A binder for this site on a YugN-like family protein from Thermoactinomycetaceae has to satisfy the backbone hydrogen bonds of an exposed strand edge while fitting against neighbouring helices, where nonpolar patches lie among acidic and amide side chains.

Target sequence: MNLNIKRVAGLVREYERIDHILRSQGFTCKKLSPPVYDIRLQDNISGRNYRLRIPTKSHNDHHVASPLLLQLGTPTIDRPRGNIPDSIIEAANQVLAEIVSYLLPNPPTLPSI

Starting minibinder, 79 residues: MKELVKFIAMGPGVVLELEEKDGKIFLLLVYNEKSGRYRLQLFKYIDGGKGAEALITIILKDKKEAFKAYERLKKKYIN

Predicted complex (target, then binder):
Amino acid sequence: MNLNIKRVAGLVREYERIDHILRSQGFTCKKLSPPVYDIRLQDNISGRNYRLRIPTKSHNDHHVASPLLLQLGTPTIDRPRGNIPDSIIEAANQVLAEIVSYLLPNPPTLPSI
Amino acid sequence: MKELVKFIAMGPGVVLELEEKDGKIFLLLVYNEKSGRYRLQLFKYIDGGKGAEALITIILKDKKEAFKAYERLKKKYIN
């Protein structure tokens, strides 16, 4: 598996922003706490589906009343029988790159009002 | 209003095709100029239209293949 995860793992952003961006890209959150984001990628030739998952963990300081912060974890693709096609690895990397394009251009504090 | 669709289109990409059916599903084809890849997605609205789930996501390299896949999904799901 050759996911380019270095741009995703470790990102810390407000829960609302992460949730909004990921859901707008088609991710679904299946787990209540901590959130795990999941999207189904389809191989165009075989029609087989593969699930890309992005785990999170809480980053909040208990002493401070602030918006919930999440840290993105290491993305994984579900382990189907057999190898994951190169086309699915590429698709996953493209999806991850698009998420990063929304999060990473380093808006240290772009308020969204 | 299609606020969710606008938000999806804000990334590094150009919306090439967008088709919605009955306010329930939409089919989206985006070209990412930086990567040179096409992203084809069939979305279903969820949470009363406040969110969407991608039922199908296909990434393609070739323009002709991307539009062919778009038309195939359009015929199957939108038409």

All structures here are computed, and each change in binding reflects how a structure prediction model rates the variant's interface, with nothing measured. At the start, the binder's fourth strand runs along target Ile39 to Gln42, its third strand faces target Gln25, Glu90, Gln94 and Glu98, and its first helix rests against target His20 and Ser24. Each candidate is made from the working design, the best so far, and compared with it.

The first candidate swaps Arg37 to Tyr in the binder's third strand and is predicted to bind better. The arginine forms a salt bridge with target Glu90 and leans on Gln94. Tyrosine hydrogen bonds to Glu90 and lies against both residues, while binder Ile58 and Ile59 gain contacts with target Gln42 and Val95, respectively. In this background the benefit may come from that closer overall fit as much as from the ring itself. Tyr37 is carried forward.

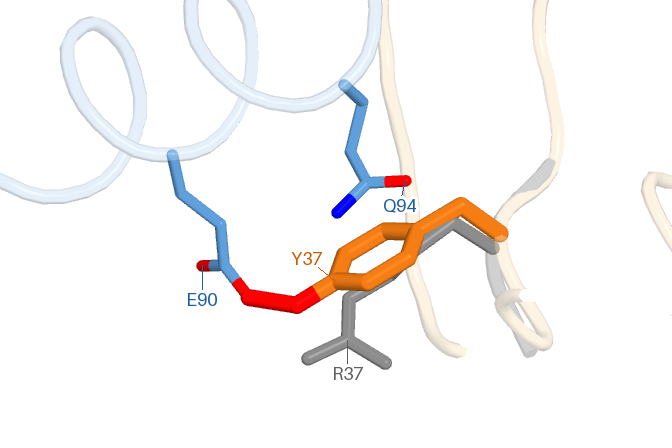
Arg37 to Tyr beside target Glu90 and Gln94, with the old side chain gray, the new one orange and target residues blue. Dashes in these pictures mark polar contacts in a single prediction; the text follows the consensus of the predictions, so the two can differ.

Swapping Ala9 to Arg in a binder loop leaves predicted binding about the same. Neither residue holds a lasting contact with the target, so the added charge appears to have no partner. Ala9 stays.

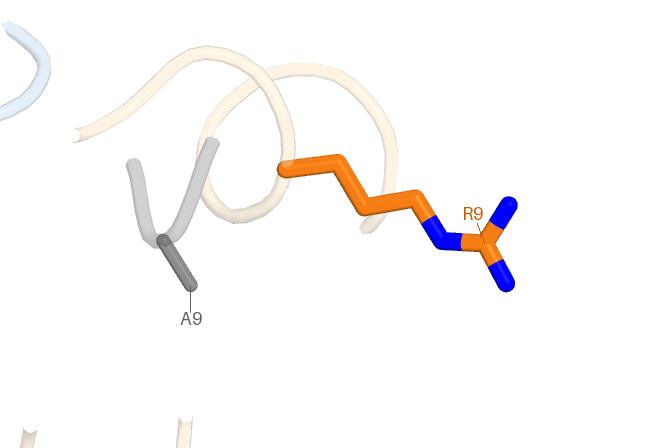
Ala9 to Arg, with the old binder laid onto the new pose and no target residue close enough to draw.

With Phe7 to Ala in the first helix and Ala54 to Ser in the fourth strand, the candidate is expected to be a weaker binder. The phenyl ring rests on target His20, whereas alanine only grazes Ser24. Position 54 meets target Gly26 either way. Lost ring contact or a poorly accommodated hydroxyl could be responsible, but this pairing cannot separate them. Neither swap is kept.

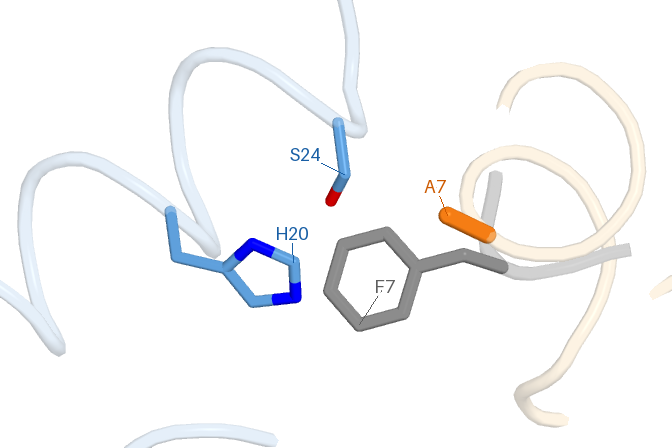
Phe7 to Ala, with target His20 and Ser24.

Gln41 to Phe and Leu55 to Tyr, in the third and fourth strands, are together predicted to destabilize the complex. The glutamine hydrogen bonds to the backbone of target Gln25, which a phenyl ring cannot do, and the ring merely brushes Gln25 and Gly26. Position 55 has only marginal contact with target Arg40 in either form, and binder Ile59 loses target Val95. The missing hydrogen bond is a plausible cause, though neither swap is tested alone. Both are dropped.

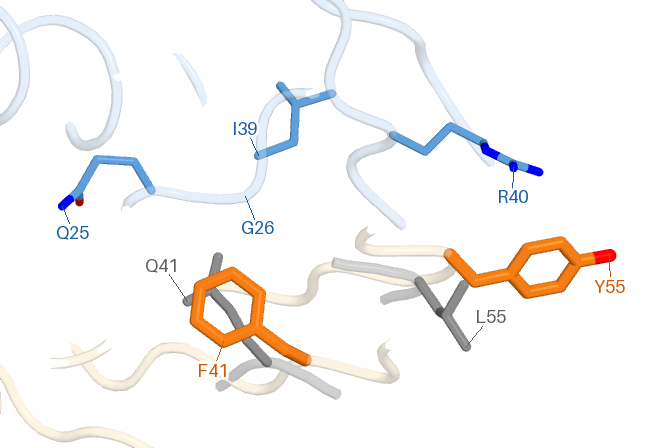
Gln41 to Phe and Leu55 to Tyr, with target Gln25, Gly26, Ile39 and Arg40.

A candidate combining Val15 to Ile in the first strand with Phe43 to Trp in the third is more likely to bind, by the model. Position 15 makes no persistent target contact before or after, and both aromatic residues lie over target Gly26. A broader ring may cover the exposed backbone at a glycine better, or isoleucine may help the binder's own fold, but the contacts do not settle this. Both swaps enter the working design.

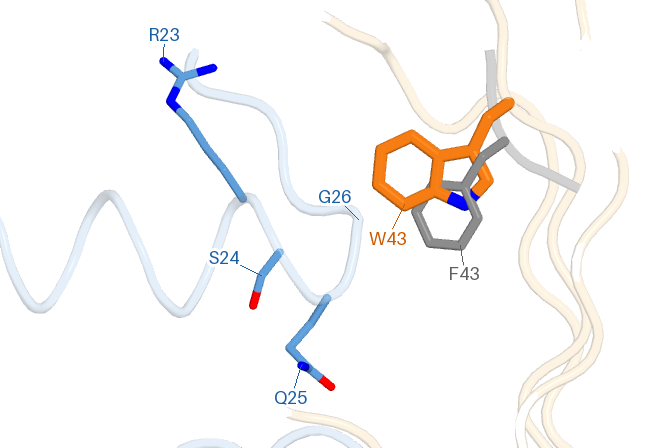
Phe43 to Trp, with target Arg23, Ser24, Gln25 and Gly26.

Leu60 to His, in the fourth strand, is predicted to diminish binding. Both side chains sit against target Asn44, so the contacts offer no clear explanation. A flat, polar imidazole may fit this spot less well than an aliphatic group. Leu60 is retained.

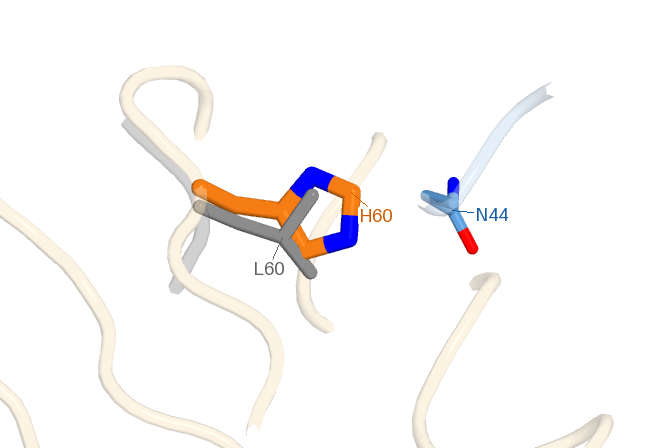
Leu60 to His, next to target Asn44.

The swap of Gly51 to Asp, also in the fourth strand, makes no appreciable difference to modelled binding. Aspartate forms a salt bridge with target Arg23 where glycine has no regular partner. The cost of taking water from the two charges may offset their attraction. The working design keeps Gly51.

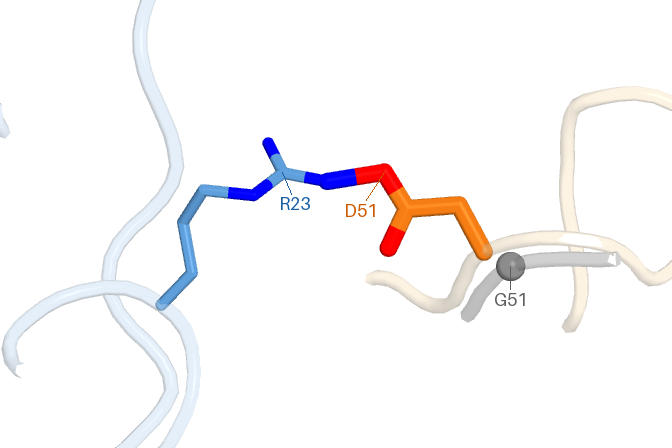
Gly51 to Asp, with target Arg23.

Changing Gly13 to Asn in the first strand is predicted to boost binding. Glycine holds no contact here, while the asparagine amide hydrogen bonds to target Glu98 and Tyr102, a helical turn apart. Binder Met10 also settles against Tyr102, although a backbone hydrogen bond from binder Leu55 to target Arg40 disappears. The added hold on this helix appears to outweigh that loss, and Asn13 is carried forward.

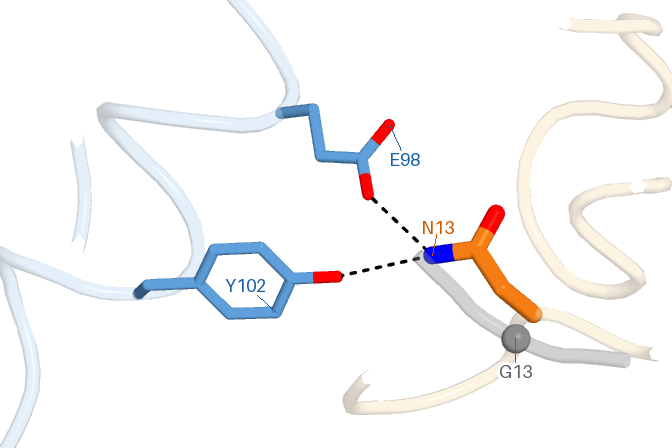
Gly13 to Asn, with target Glu98 and Tyr102.

The candidate bearing Ile56 to Gln in the fourth strand is about as likely to bind as the working design, by the model. Glutamine preserves the contact that isoleucine makes with target Gln42 and adds a hydrogen bond to it. That bond may simply replace those both amides could make with water. Ile56 remains.

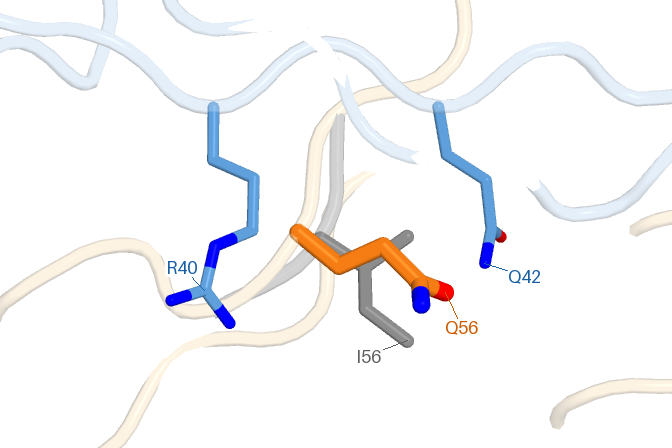
Ile56 to Gln, with target Arg40 and Gln42.

Further along that strand, Ile59 to Leu leaves expected binding essentially unchanged. Isoleucine touches target Ala91, Gln94 and Val95. Leucine keeps the nonpolar partners, Ala91 and Val95, and binder Met10 picks up a contact with target Ser24. Either isomer seems able to cover this hydrophobic patch, and Ile59 stays.

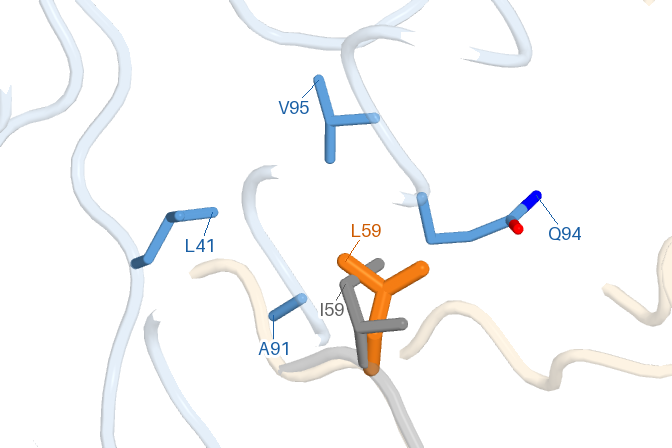
Ile59 to Leu, among target Leu41, Ala91, Gln94 and Val95.

Pairing Phe7 to Ala with Tyr37 to Arg gives a candidate predicted to bind about equally well. The phenyl ring now lies across target His20, Arg23 and Ser24, while alanine scarcely reaches His20 and Ser24. Arginine keeps the contact with target Gln94 but loses the hydrogen bond to Glu90. The contacts do not explain why these losses are tolerated. The result casts some suspicion on Ser54 in the earlier pair, although the background has since changed. Neither swap is adopted.

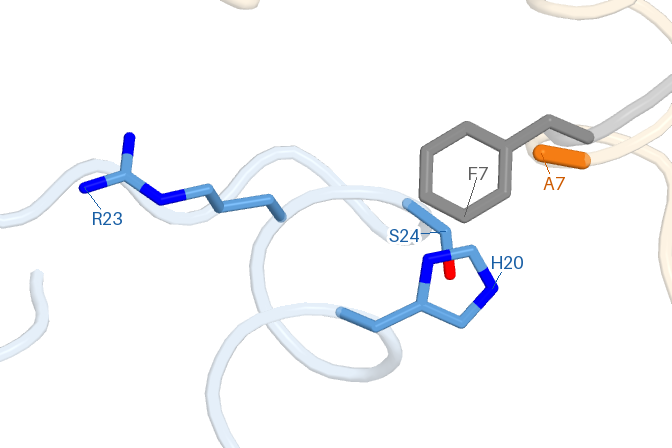
Phe7 to Ala, with target His20, Arg23 and Ser24.

Gly11 to Trp, in the loop after the first helix, has little effect on predicted binding. Glycine just skims target Tyr102, whereas the tryptophan residue makes a backbone hydrogen bond to it and leans on target Pro108. That proline lies near the end of the target chain, which may be too mobile to offer much support. Gly11 is kept.

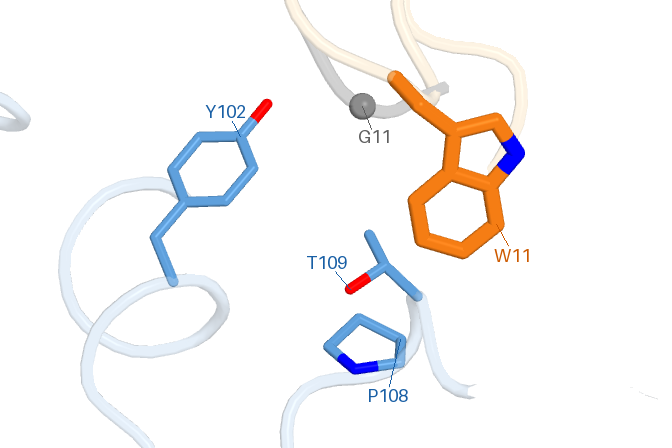
Gly11 to Trp, with target Tyr102, Pro108 and Thr109.

On its own, Tyr37 to Arg is predicted neither to stabilize nor to destabilize the complex. The ring contact and hydrogen bond with target Glu90 go, leaving arginine against Gln94 without its original salt bridge. The earlier advantage of tyrosine therefore seems to depend on context, perhaps mattering less once the other retained swaps are present. Tyr37 stays in the working design.

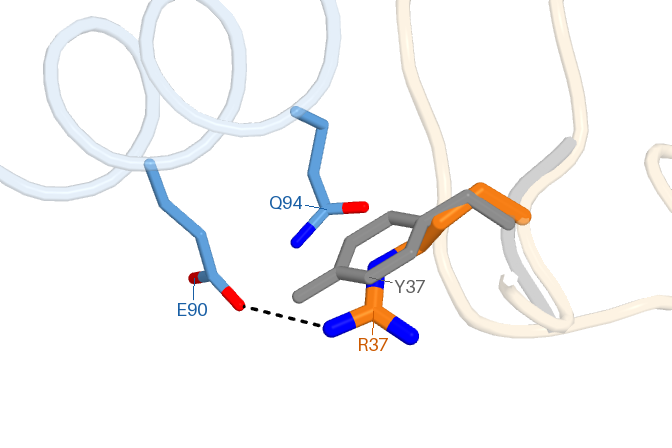
Tyr37 to Arg, with target Glu90 and Gln94.

Shortening Ile8 to Val in the first helix yields a binder of similar expected strength. Isoleucine makes only glancing contact with target Ser24 and Gln25, and valine with Ser24, so there is probably little to lose. The swap is set aside.

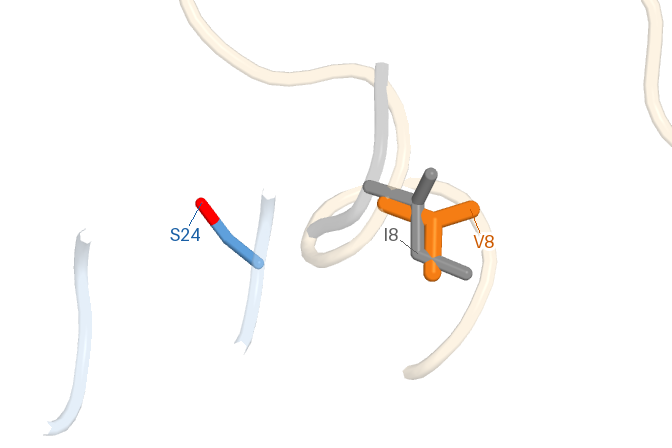
Ile8 to Val, near target Ser24.

With Phe7 to Tyr in the same helix, modelled binding holds level. The ring still covers target His20, Arg23 and Ser24, and tyrosine adds hydrogen bonds to the backbone of His20 and Ser24. Backbone groups in a helix often have partners already, which may limit the value of another. Phe7 is retained.

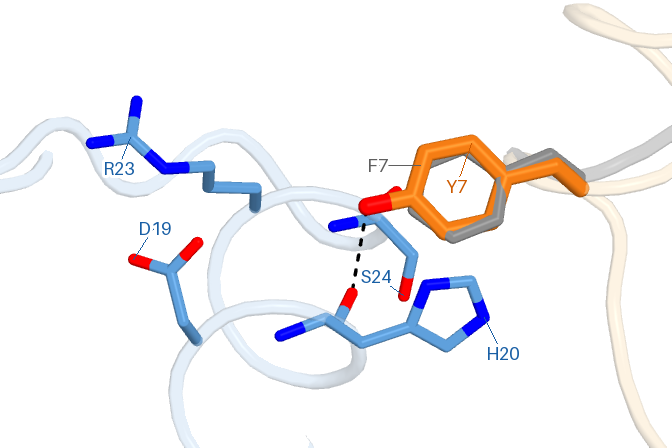
Phe7 to Tyr, with target Asp19, His20, Arg23 and Ser24.

Ala69 to Asn, in the binder's second helix, is predicted to bind no better and no worse. Asparagine rests against target Asn44, which alanine hardly reaches, but binder Leu60 loses its contact with Asn44 and binder Arg72 its hydrogen bond to it. This looks like an even exchange of partners, and Ala69 remains.

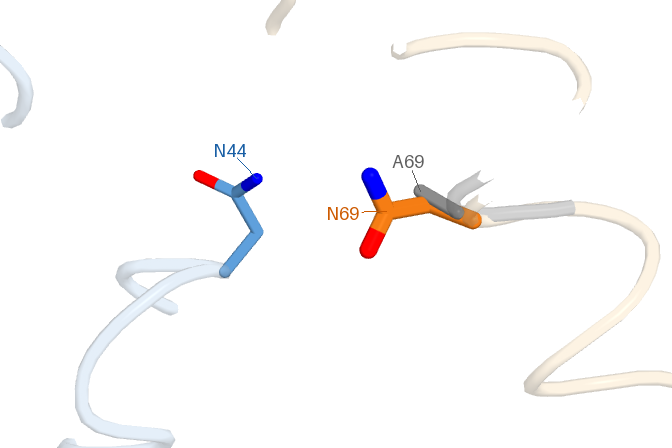
Ala69 to Asn, beside target Asn44.

The best design overall is the candidate that adds Gly13 to Asn to the earlier swaps Arg37 to Tyr, Val15 to Ile and Phe43 to Trp. It is predicted to bind far better than the starting design, and its interface is modelled with confidence.

Final sequence: MKELVKFIAMGPNVILELEEKDGKIFLLLVYNEKSGYYRLQLWKYIDGGKGAEALITIILKDKKEAFKAYERLKKKYIN

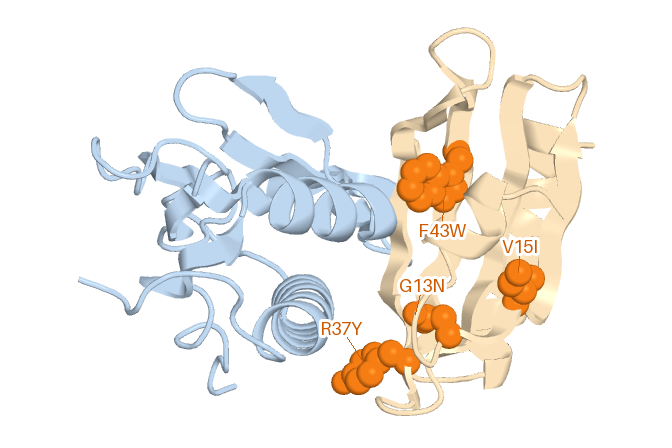
The whole final complex, with the target pale blue, the binder pale orange and side chains that differ from the start as orange spheres.

For this target, the predictions favor a binder that pairs with the exposed strand and also holds the neighbouring helices. Binder Thr57 supplies backbone hydrogen bonds to target Arg40 and Gln42, and aliphatic side chains suit the positions just beyond it: isoleucine or leucine at 59 over target Ala91 and Val95, and leucine at 60 against target Asn44. Target Glu98 and Tyr102 are well served by a short amide at binder position 13, with binder Asn32 also bonding to Glu98 and Met10 and Pro12 resting on Tyr102. Around target Gln25 and Gly26, the favored arrangement is a hydrogen-bonding glutamine at binder position 41 and tryptophan at 43, the latter assessed only together with Ile15. Tyrosine at binder position 37 suits target Glu90 and Gln94, although arginine does about as well in the final background.

The predictions disfavor histidine at binder position 60, Phe41 combined with Tyr55, and Ala7 combined with Ser54. They give no clear reward for extra polar contacts from binder positions 7, 51 and 56, or for added bulk at 9, 11 and 69, so a new contact alone is a poor reason to expect a stronger binder.